Researcher: The target is a DUF3791 domain-containing protein from Bacteroidales.

Target sequence: MKEEDKLLEFIIFCVESTAARLRRCGSDVYRKMKETGALEHYVKPYYDTLHTQGETYIVDSLLEYIFYRDARWLPDGYQPHHLTKEGGEKC

Starting minibinder sequence: NSPRDRLPKKKQEVYHEALPVAKKLAKALEEGKTKDAEKYIKQLEALVKKYPEKKFQGAFIMIIDKMAPEVPPRFEALMAAQ

Predicted complex (target, then binder):
Amino acid sequence: MKEEDKLLEFIIFCVESTAARLRRCGSDVYRKMKETGALEHYVKPYYDTLHTQGETYIVDSLLEYIFYRDARWLPDGYQPHHLTKEGGEKC
Amino acid sequence: NSPRDRLPKKKQEVYHEALPVAKKLAKALEEGKTKDAEKYIKQLEALVKKYPEKKFQGAFIMIIDKMAPEVPPRFEALMAAQ
């Protein structure tokens, strides 16, 4: 089990976590991520940094990626206000 | 601290059952062992039928796309029929 297997596990996590956030099927999210390039041009190239982040950050960044490429696929009213604008979150 | 461990238990079961079969399928295809490959394809089809809910389809598609990219249309058709 090699680096390719770790990437696959991470892709599954990305897809399923985003699907849970959106309340959509993982298959639909997976297809959209392939279509928009999220997997080949974001998740895969930045795996080393991205897989160390928290689930909220990862999902927010994936939603933002999709938003700028196919915003109409996302829920009405979605805004890319991920963690950088929520100054109320305290450690 | 595996990313897989952060999934619901039922999805973890799907992953646990499907991944070993998909790896055997990939190896059989790489080696040109057509009868072995067909056996593992049937095992994966049986797993898709065992877990027919739409929420499990993503796991099957992702595993099969990675391990046996020539086969996904067959499984997508099976899952759509459910």

Modeller: All the structures and binding effects discussed here are predicted by computation, and none is measured.

Researcher: The first candidate is K11E. In the binder's first helix, K11 lies against target E16 and forms a salt bridge with it. What happens?

Modeller: Predicted binding is reduced, so the starting design stays. The model cannot place this candidate on the target with confidence. A likely reason is that the swap sets a negative charge beside the target's glutamate, turning attraction into repulsion.

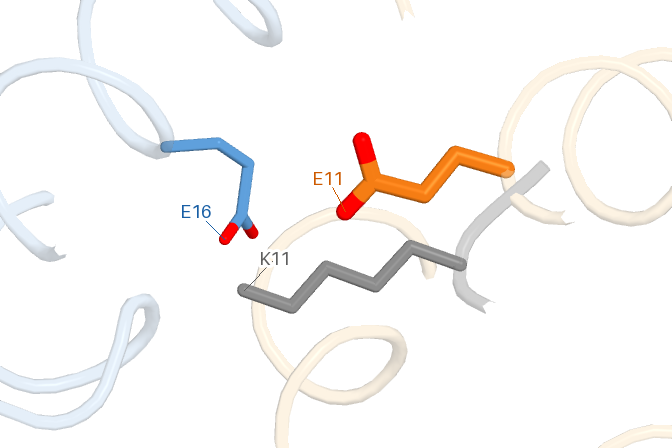
K11E is shown beside target E16, with the old side chain in gray, the new one in orange and the target in blue. Dashes in these pictures mark polar contacts in a single prediction; a bond that most other predictions lack is treated as absent in the text.

Researcher: What about R4I? Binder R4 sits in the opening loop and has no steady contact with the target.

Modeller: It is predicted to improve binding greatly, and this becomes the best design so far. The isoleucine rests against target E9 and I12. Elsewhere, binder P3 gains contact with target E9, binder Y15 with target E16, and binder L19 with target I12. A compact hydrophobic side chain probably anchors the loop by covering the target's isoleucine and the carbon stem of its glutamate.

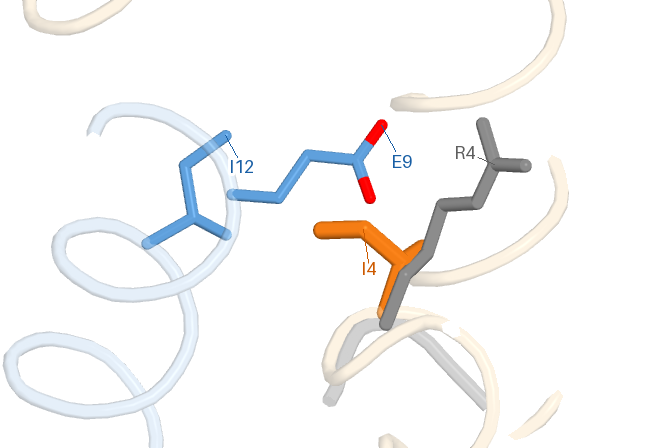
R4I is shown with target E9 and I12.

Researcher: With I4 kept, the next candidate combines Y15G and K23H in the first helix. Y15 touches target I12 and E16, hydrogen bonding to the latter, while K23 forms a salt bridge with target D5.

Modeller: This candidate is less likely to bind, by the model, and is set aside. G15 has no steady partner, and H23 only grazes target D5. Binder M62 gains contacts, but others go, including that of binder P3 with target F13. The missing ring, the lost charge pair and glycine's tendency to loosen a helix could each contribute.

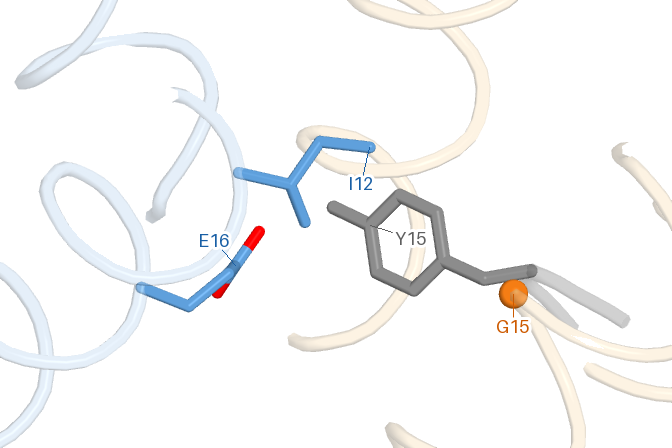
Y15G is shown with target I12 and E16.

Researcher: How do L19F and D65H fare together? L19, in the first helix, touches target I12. D65, in the third, lies against target Y30, hydrogen bonds to it and makes a salt bridge with target K34.

Modeller: The pair is predicted to be deleterious, so neither is kept. F19 meets target D5 and L8 instead, and H65 hydrogen bonds to target Y30 and K34. Binder K66 loses its salt bridge with target E40, and binder M67 leaves target L8. The larger rings may disturb their neighbours' fit, though their effects cannot be separated.

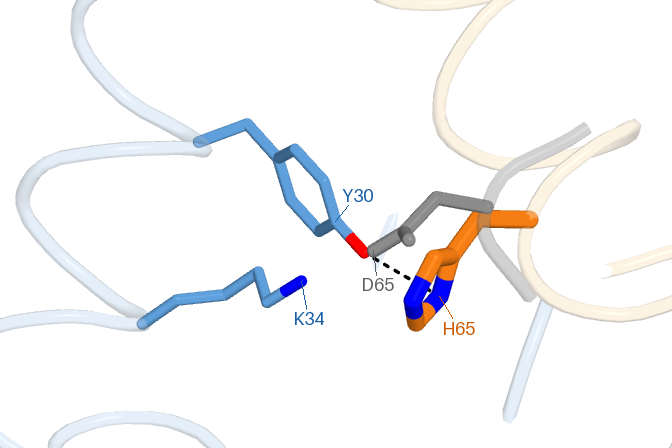
D65H is shown with target Y30 and K34.

Researcher: Back in the opening loop, what of R6H with L7Y? Both old residues touch target F13, and binder L7 also reaches target E16.

Modeller: Predicted binding is essentially unchanged, and the best design so far stands. H6 makes no steady contact, while Y7 keeps only target E16. Binder I4 loses its contacts, and binder M62 gains target I11. The contacts do not readily explain why those losses cost so little.

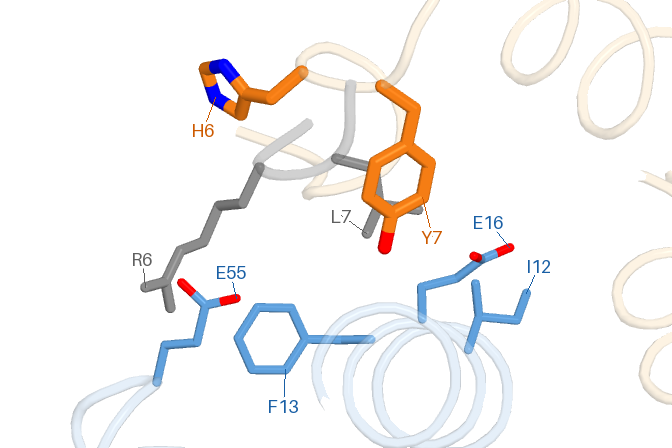
L7Y and R6H are shown with target I12, F13, E16 and E55.

Researcher: And D65Y alone, replacing the aspartate that engages target Y30 and K34?

Modeller: That swap is predicted to impair binding and is dropped. The tyrosine leans on target Y30 and R31 without the old hydrogen bond or salt bridge, and binder K66 again parts from target E40. A bulky ring may fit poorly where a small polar group sat.

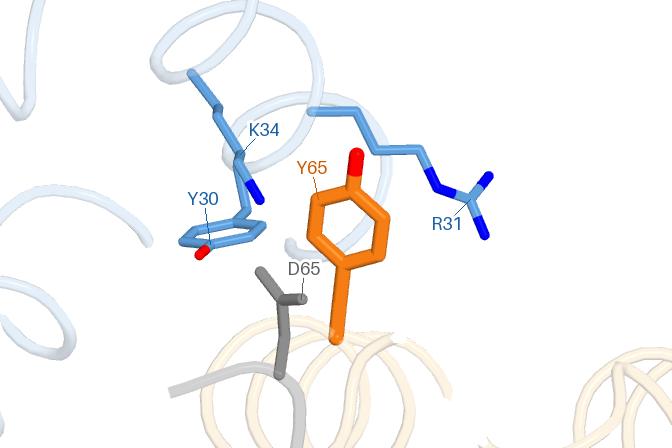
D65Y is shown with target Y30, R31 and K34.

Researcher: Next come I4Y and G58N. I4 rests on target E9 and I12, and G58, in the third helix, just brushes target G26 and S27.

Modeller: By the model, this candidate is far less likely to bind, so I4 and G58 stay. Y4 touches the same residues as the isoleucine, and N58 now presses against target G26 and S27. Binder L19 loses target I12, and binder K66 its salt bridge. Either enlarged side chain could be crowding a close approach between the proteins.

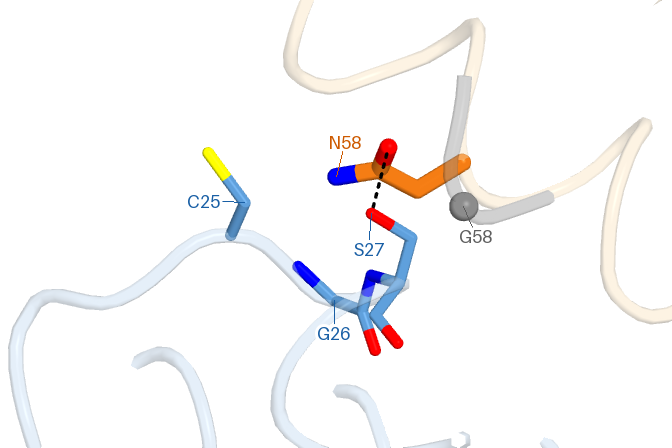
G58N is shown with target C25, G26 and S27.

Researcher: What does S2A do? That serine, in the opening loop, hydrogen bonds to target E9.

Modeller: Predicted binding is sharply reduced, and the serine is retained. Alanine has no steady target contact, and the bridge from binder K66 to target E40 also disappears. Since the swap removes only a hydroxyl, its hydrogen bond probably matters for holding the end of the loop in place.

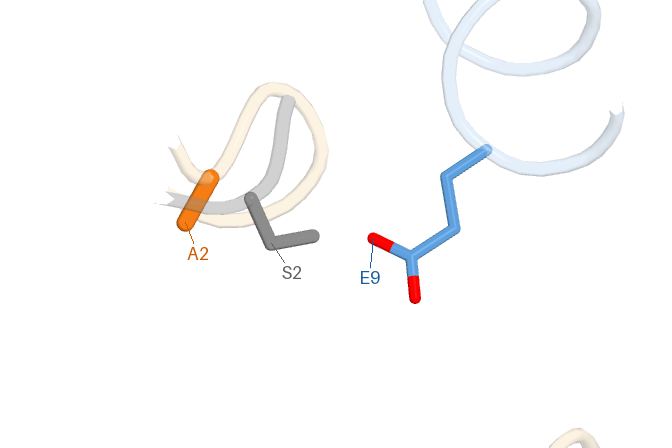
S2A is shown with target E9.

Researcher: Suppose S2Y comes with D65A, changing both the serine bonded to target E9 and the aspartate that meets target Y30 and K34.

Modeller: Together they are predicted to be very harmful, and both are left behind. No reliable bound arrangement emerges, so there are no new contacts to interpret. Losing the serine could be enough, judging by S2A, but the share of D65A is unknown.

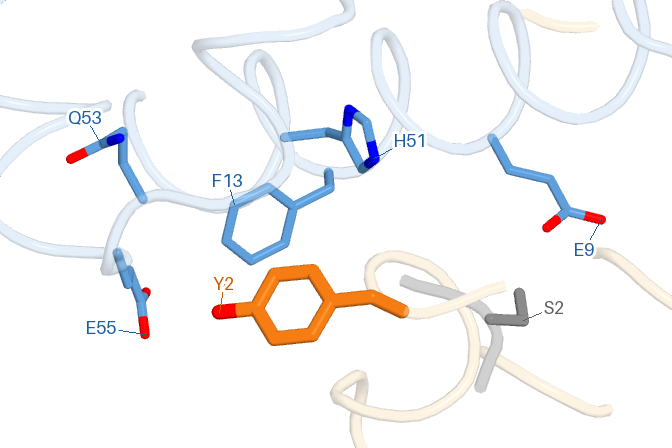
S2Y is shown with target E9, F13, H51, Q53 and E55.

Researcher: How about R6A with K66F? Binder R6 touches target F13, while K66, in the third helix, touches target L8 and pairs with target E40.

Modeller: This combination is predicted to be beneficial, and both swaps join I4 in the best design so far. A6 still touches target F13, and F66 spreads across target E4, L7, L8 and I11. Covering that largely hydrophobic patch may outweigh the lost salt bridge and the contacts given up by binder P3, L7 and L19. Still, neither swap can be credited alone.

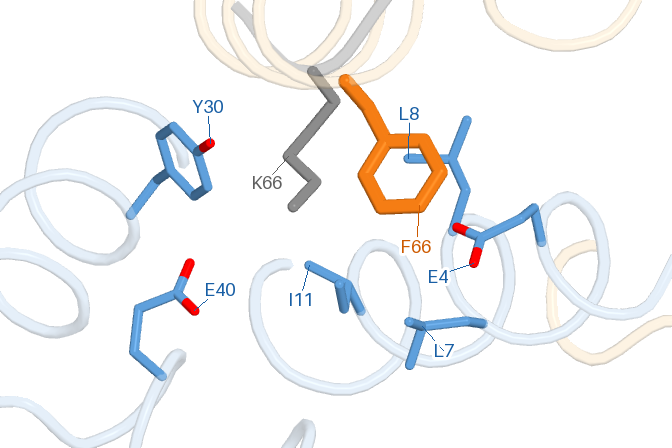
K66F is shown with target E4, L7, L8, I11, Y30 and E40.

Researcher: The next candidate has P3L and I4H. In the loop, P3 now lies against target E9 and F13, and I4 against target E9 and I12.

Modeller: These are predicted to impair binding severely and are not kept. L3 scarcely reaches target E9, while H4 touches it but loses target I12. The hydrogen bond from binder S2 goes too, as does the contact of binder A6 with target F13. Proline's rigidity and isoleucine's hydrophobic fit plausibly help position the whole loop.

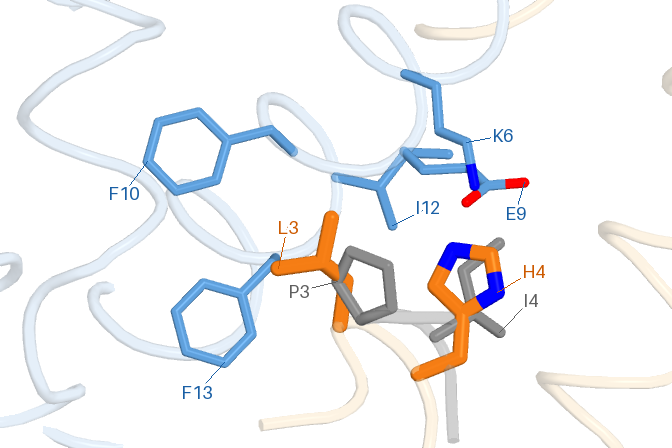
P3L and I4H are shown with target K6, E9, F10, I12 and F13.

Researcher: What about L19S with K23T in the first helix? By now L19 only skims target L8, and K23 still has its salt bridge with target D5.

Modeller: The pair is predicted to be neutral, leaving the best design so far as it is. Neither new residue holds a target contact, and binder Y15 moves its hydrogen bond from target E16 to E9. These positions seem peripheral, which suggests that Y15G was the costlier half of its earlier pairing with K23H.

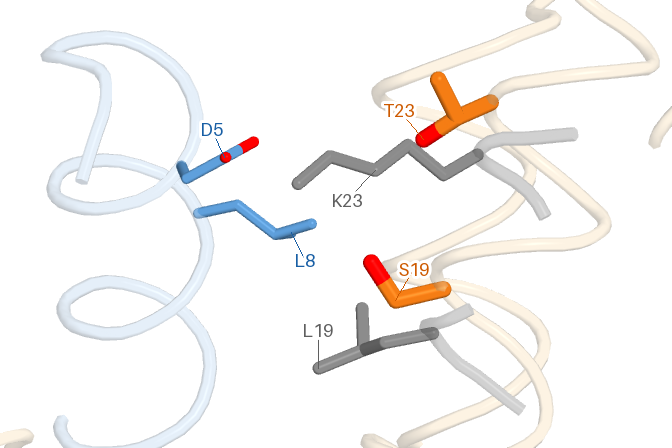
L19S and K23T are shown with target D5 and L8.

Researcher: Now take A59I and M67L, both in the third helix. A59 has no steady partner on the target, and M67 touches target L8.

Modeller: Predicted binding is greatly improved, and both are carried into the best design so far. I59 reaches target E16, while L67 has no lasting contact. Binder M62 gains target I11, and binder Y15 shifts from target E16 to E9. Isoleucine may fill a gap at the interface, though leucine could also help by changing how the helix sits.

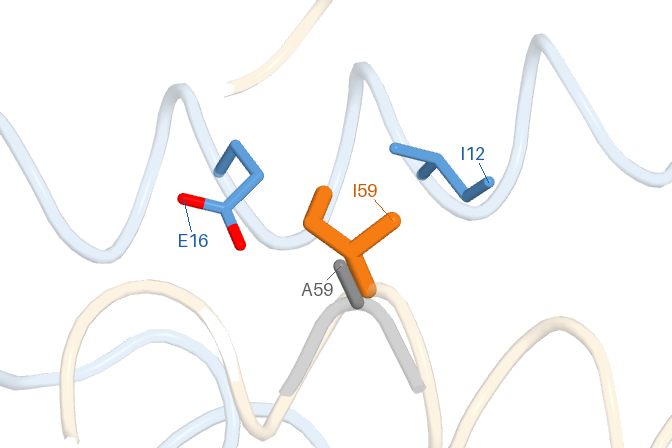
A59I is shown with target I12 and E16.

Researcher: What if F66K restores the lysine? The phenylalanine covers target E4, L7, L8 and I11.

Modeller: The reversal is predicted to be harmless, but offers no gain, so F66 stays. Lysine touches target E4 and L8, and binder I59 loses target E16. The ring appears dispensable in this setting, perhaps because lysine's carbon chain covers part of the same surface. That cautions against giving K66F all the credit for its earlier pairing with R6A.

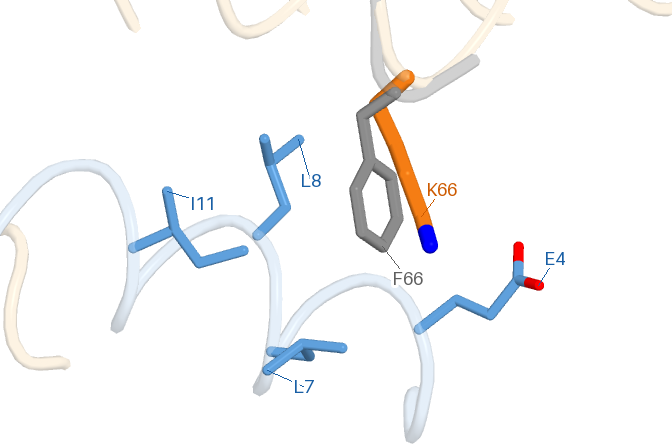
F66K is shown with target E4, L7, L8 and I11.

Researcher: And L7K with D65Q? Binder L7 rests on target E16, and D65 retains its bonds to target Y30 and K34.

Modeller: The model makes this candidate much less likely to bind, and it is discarded. K7 turns to target F13, hydrogen bonds to target S17 and forms a salt bridge with target E55. Q65 merely touches target Y30, and binder I59 loses target E16. The lysine may draw the loop out of position, or glutamine may be too long for its site.

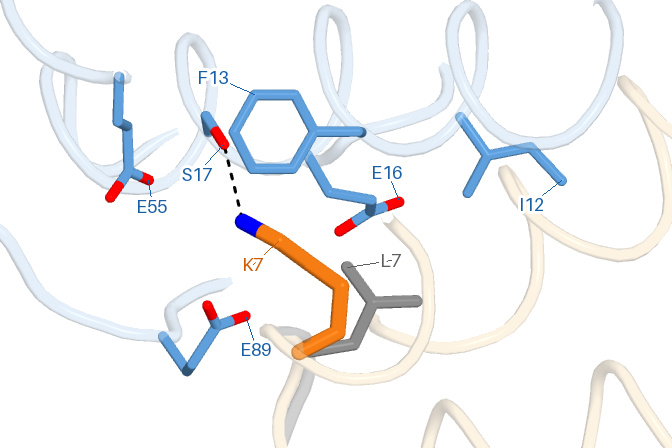
L7K is shown with target I12, F13, E16, S17, E55 and E89.

Researcher: How does P3N with I59K fare? P3 sits against target E9, F10 and F13, and I59 against target E16.

Modeller: They are predicted to be strongly deleterious, so neither is adopted. N3 keeps target E9 and F10 but loses F13, and K59 forms a salt bridge with target E16. The binder shifts on the target, and its I61 leaves target Y30. The new charge pair apparently cannot make up for the altered nonpolar fit, though either swap could be responsible.

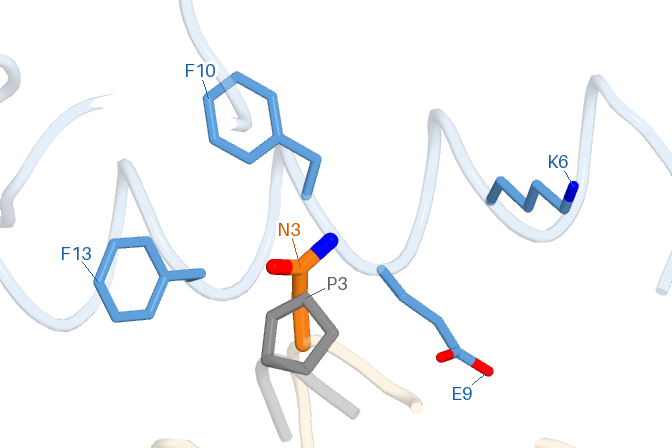
P3N is shown with target K6, E9, F10 and F13.

Researcher: What happens with K11H, at the lysine that forms a salt bridge with target E16?

Modeller: Predicted binding is about the same, and K11 remains. Histidine still lies against target E16, without the salt bridge. Taken with K11E, this suggests that avoiding a negative charge matters more here than supplying a positive one.

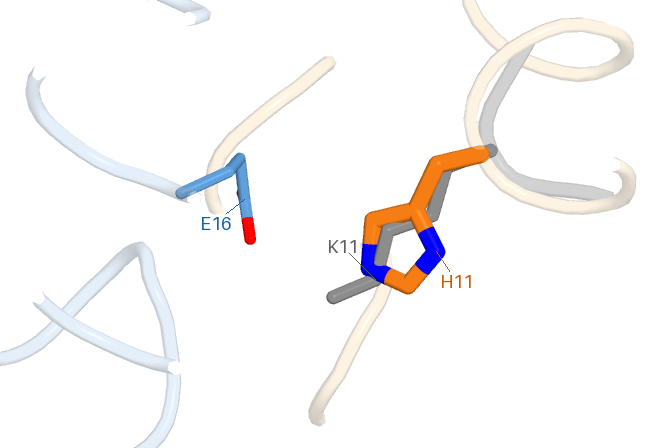
K11H is shown with target E16.

Researcher: And D65N, at the aspartate that hydrogen bonds to target Y30 and pairs with target K34?

Modeller: It is predicted to be neutral, so D65 stays. Asparagine keeps touching target Y30 but makes neither polar bond. Since tyrosine also lacks those bonds and is predicted to be harmful, size and shape probably count for more than charge here.

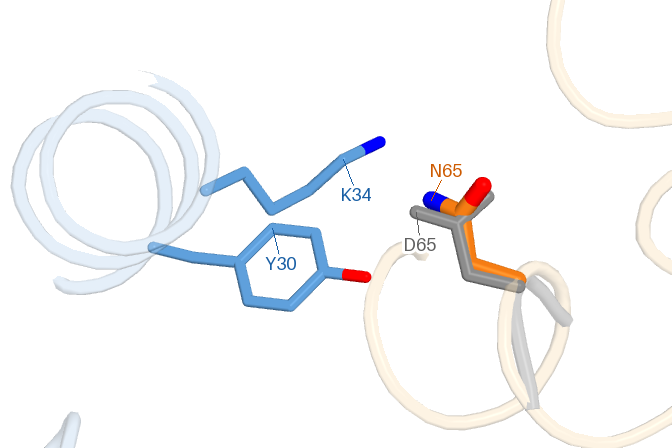
D65N is shown with target Y30 and K34.

Researcher: Which design ranks best overall?

Modeller: The one carrying R4I, R6A, A59I, K66F and M67L. By the model, it is far more likely to bind than the start, and its interface is predicted with confidence.

Final sequence: NSPIDALPKKKQEVYHEALPVAKKLAKALEEGKTKDAEKYIKQLEALVKKYPEKKFQGIFIMIIDFLAPEVPPRFEALMAAQ

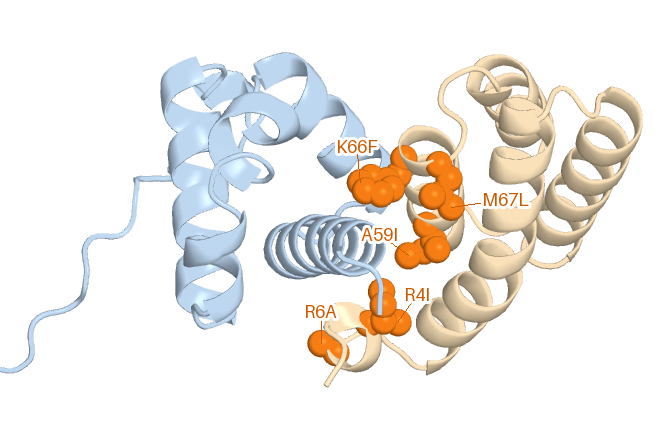
The whole final complex is shown with the target in pale blue, the binder in pale orange and the side chains that differ from the start as orange spheres.

Researcher: So what does this target want from a binder?

Modeller: The predictions favor an opening loop fitted closely to target E9, F10, I12 and F13. On the binder, that means serine at 2 for its hydrogen bond, a compact hydrophobic residue at 4, and probably proline at 3. In the first helix, they favor keeping Y15 against target I12 and a non-acidic residue at 11 beside target E16, while positions 19 and 23 tolerate small polar residues.

In the third helix, the favored design has I59 against target E16, supported only together with L67, and a small polar residue at 65 beside target Y30. Position 66 accepts phenylalanine or lysine. Binder I61 and M62 between them cover target I11, I12, V15 and Y30, though no swap tests them.

The predictions argue against removing the hydroxyl at binder position 2, an acid at 11 or a bulky ring at 65. Less certainly, because the swaps come in pairs, they disfavor rings at 4, glycine at 15, a larger residue at 58 and lysine at 7 or 59. Overall, they favor a close fit to the target's first helix over additional salt bridges.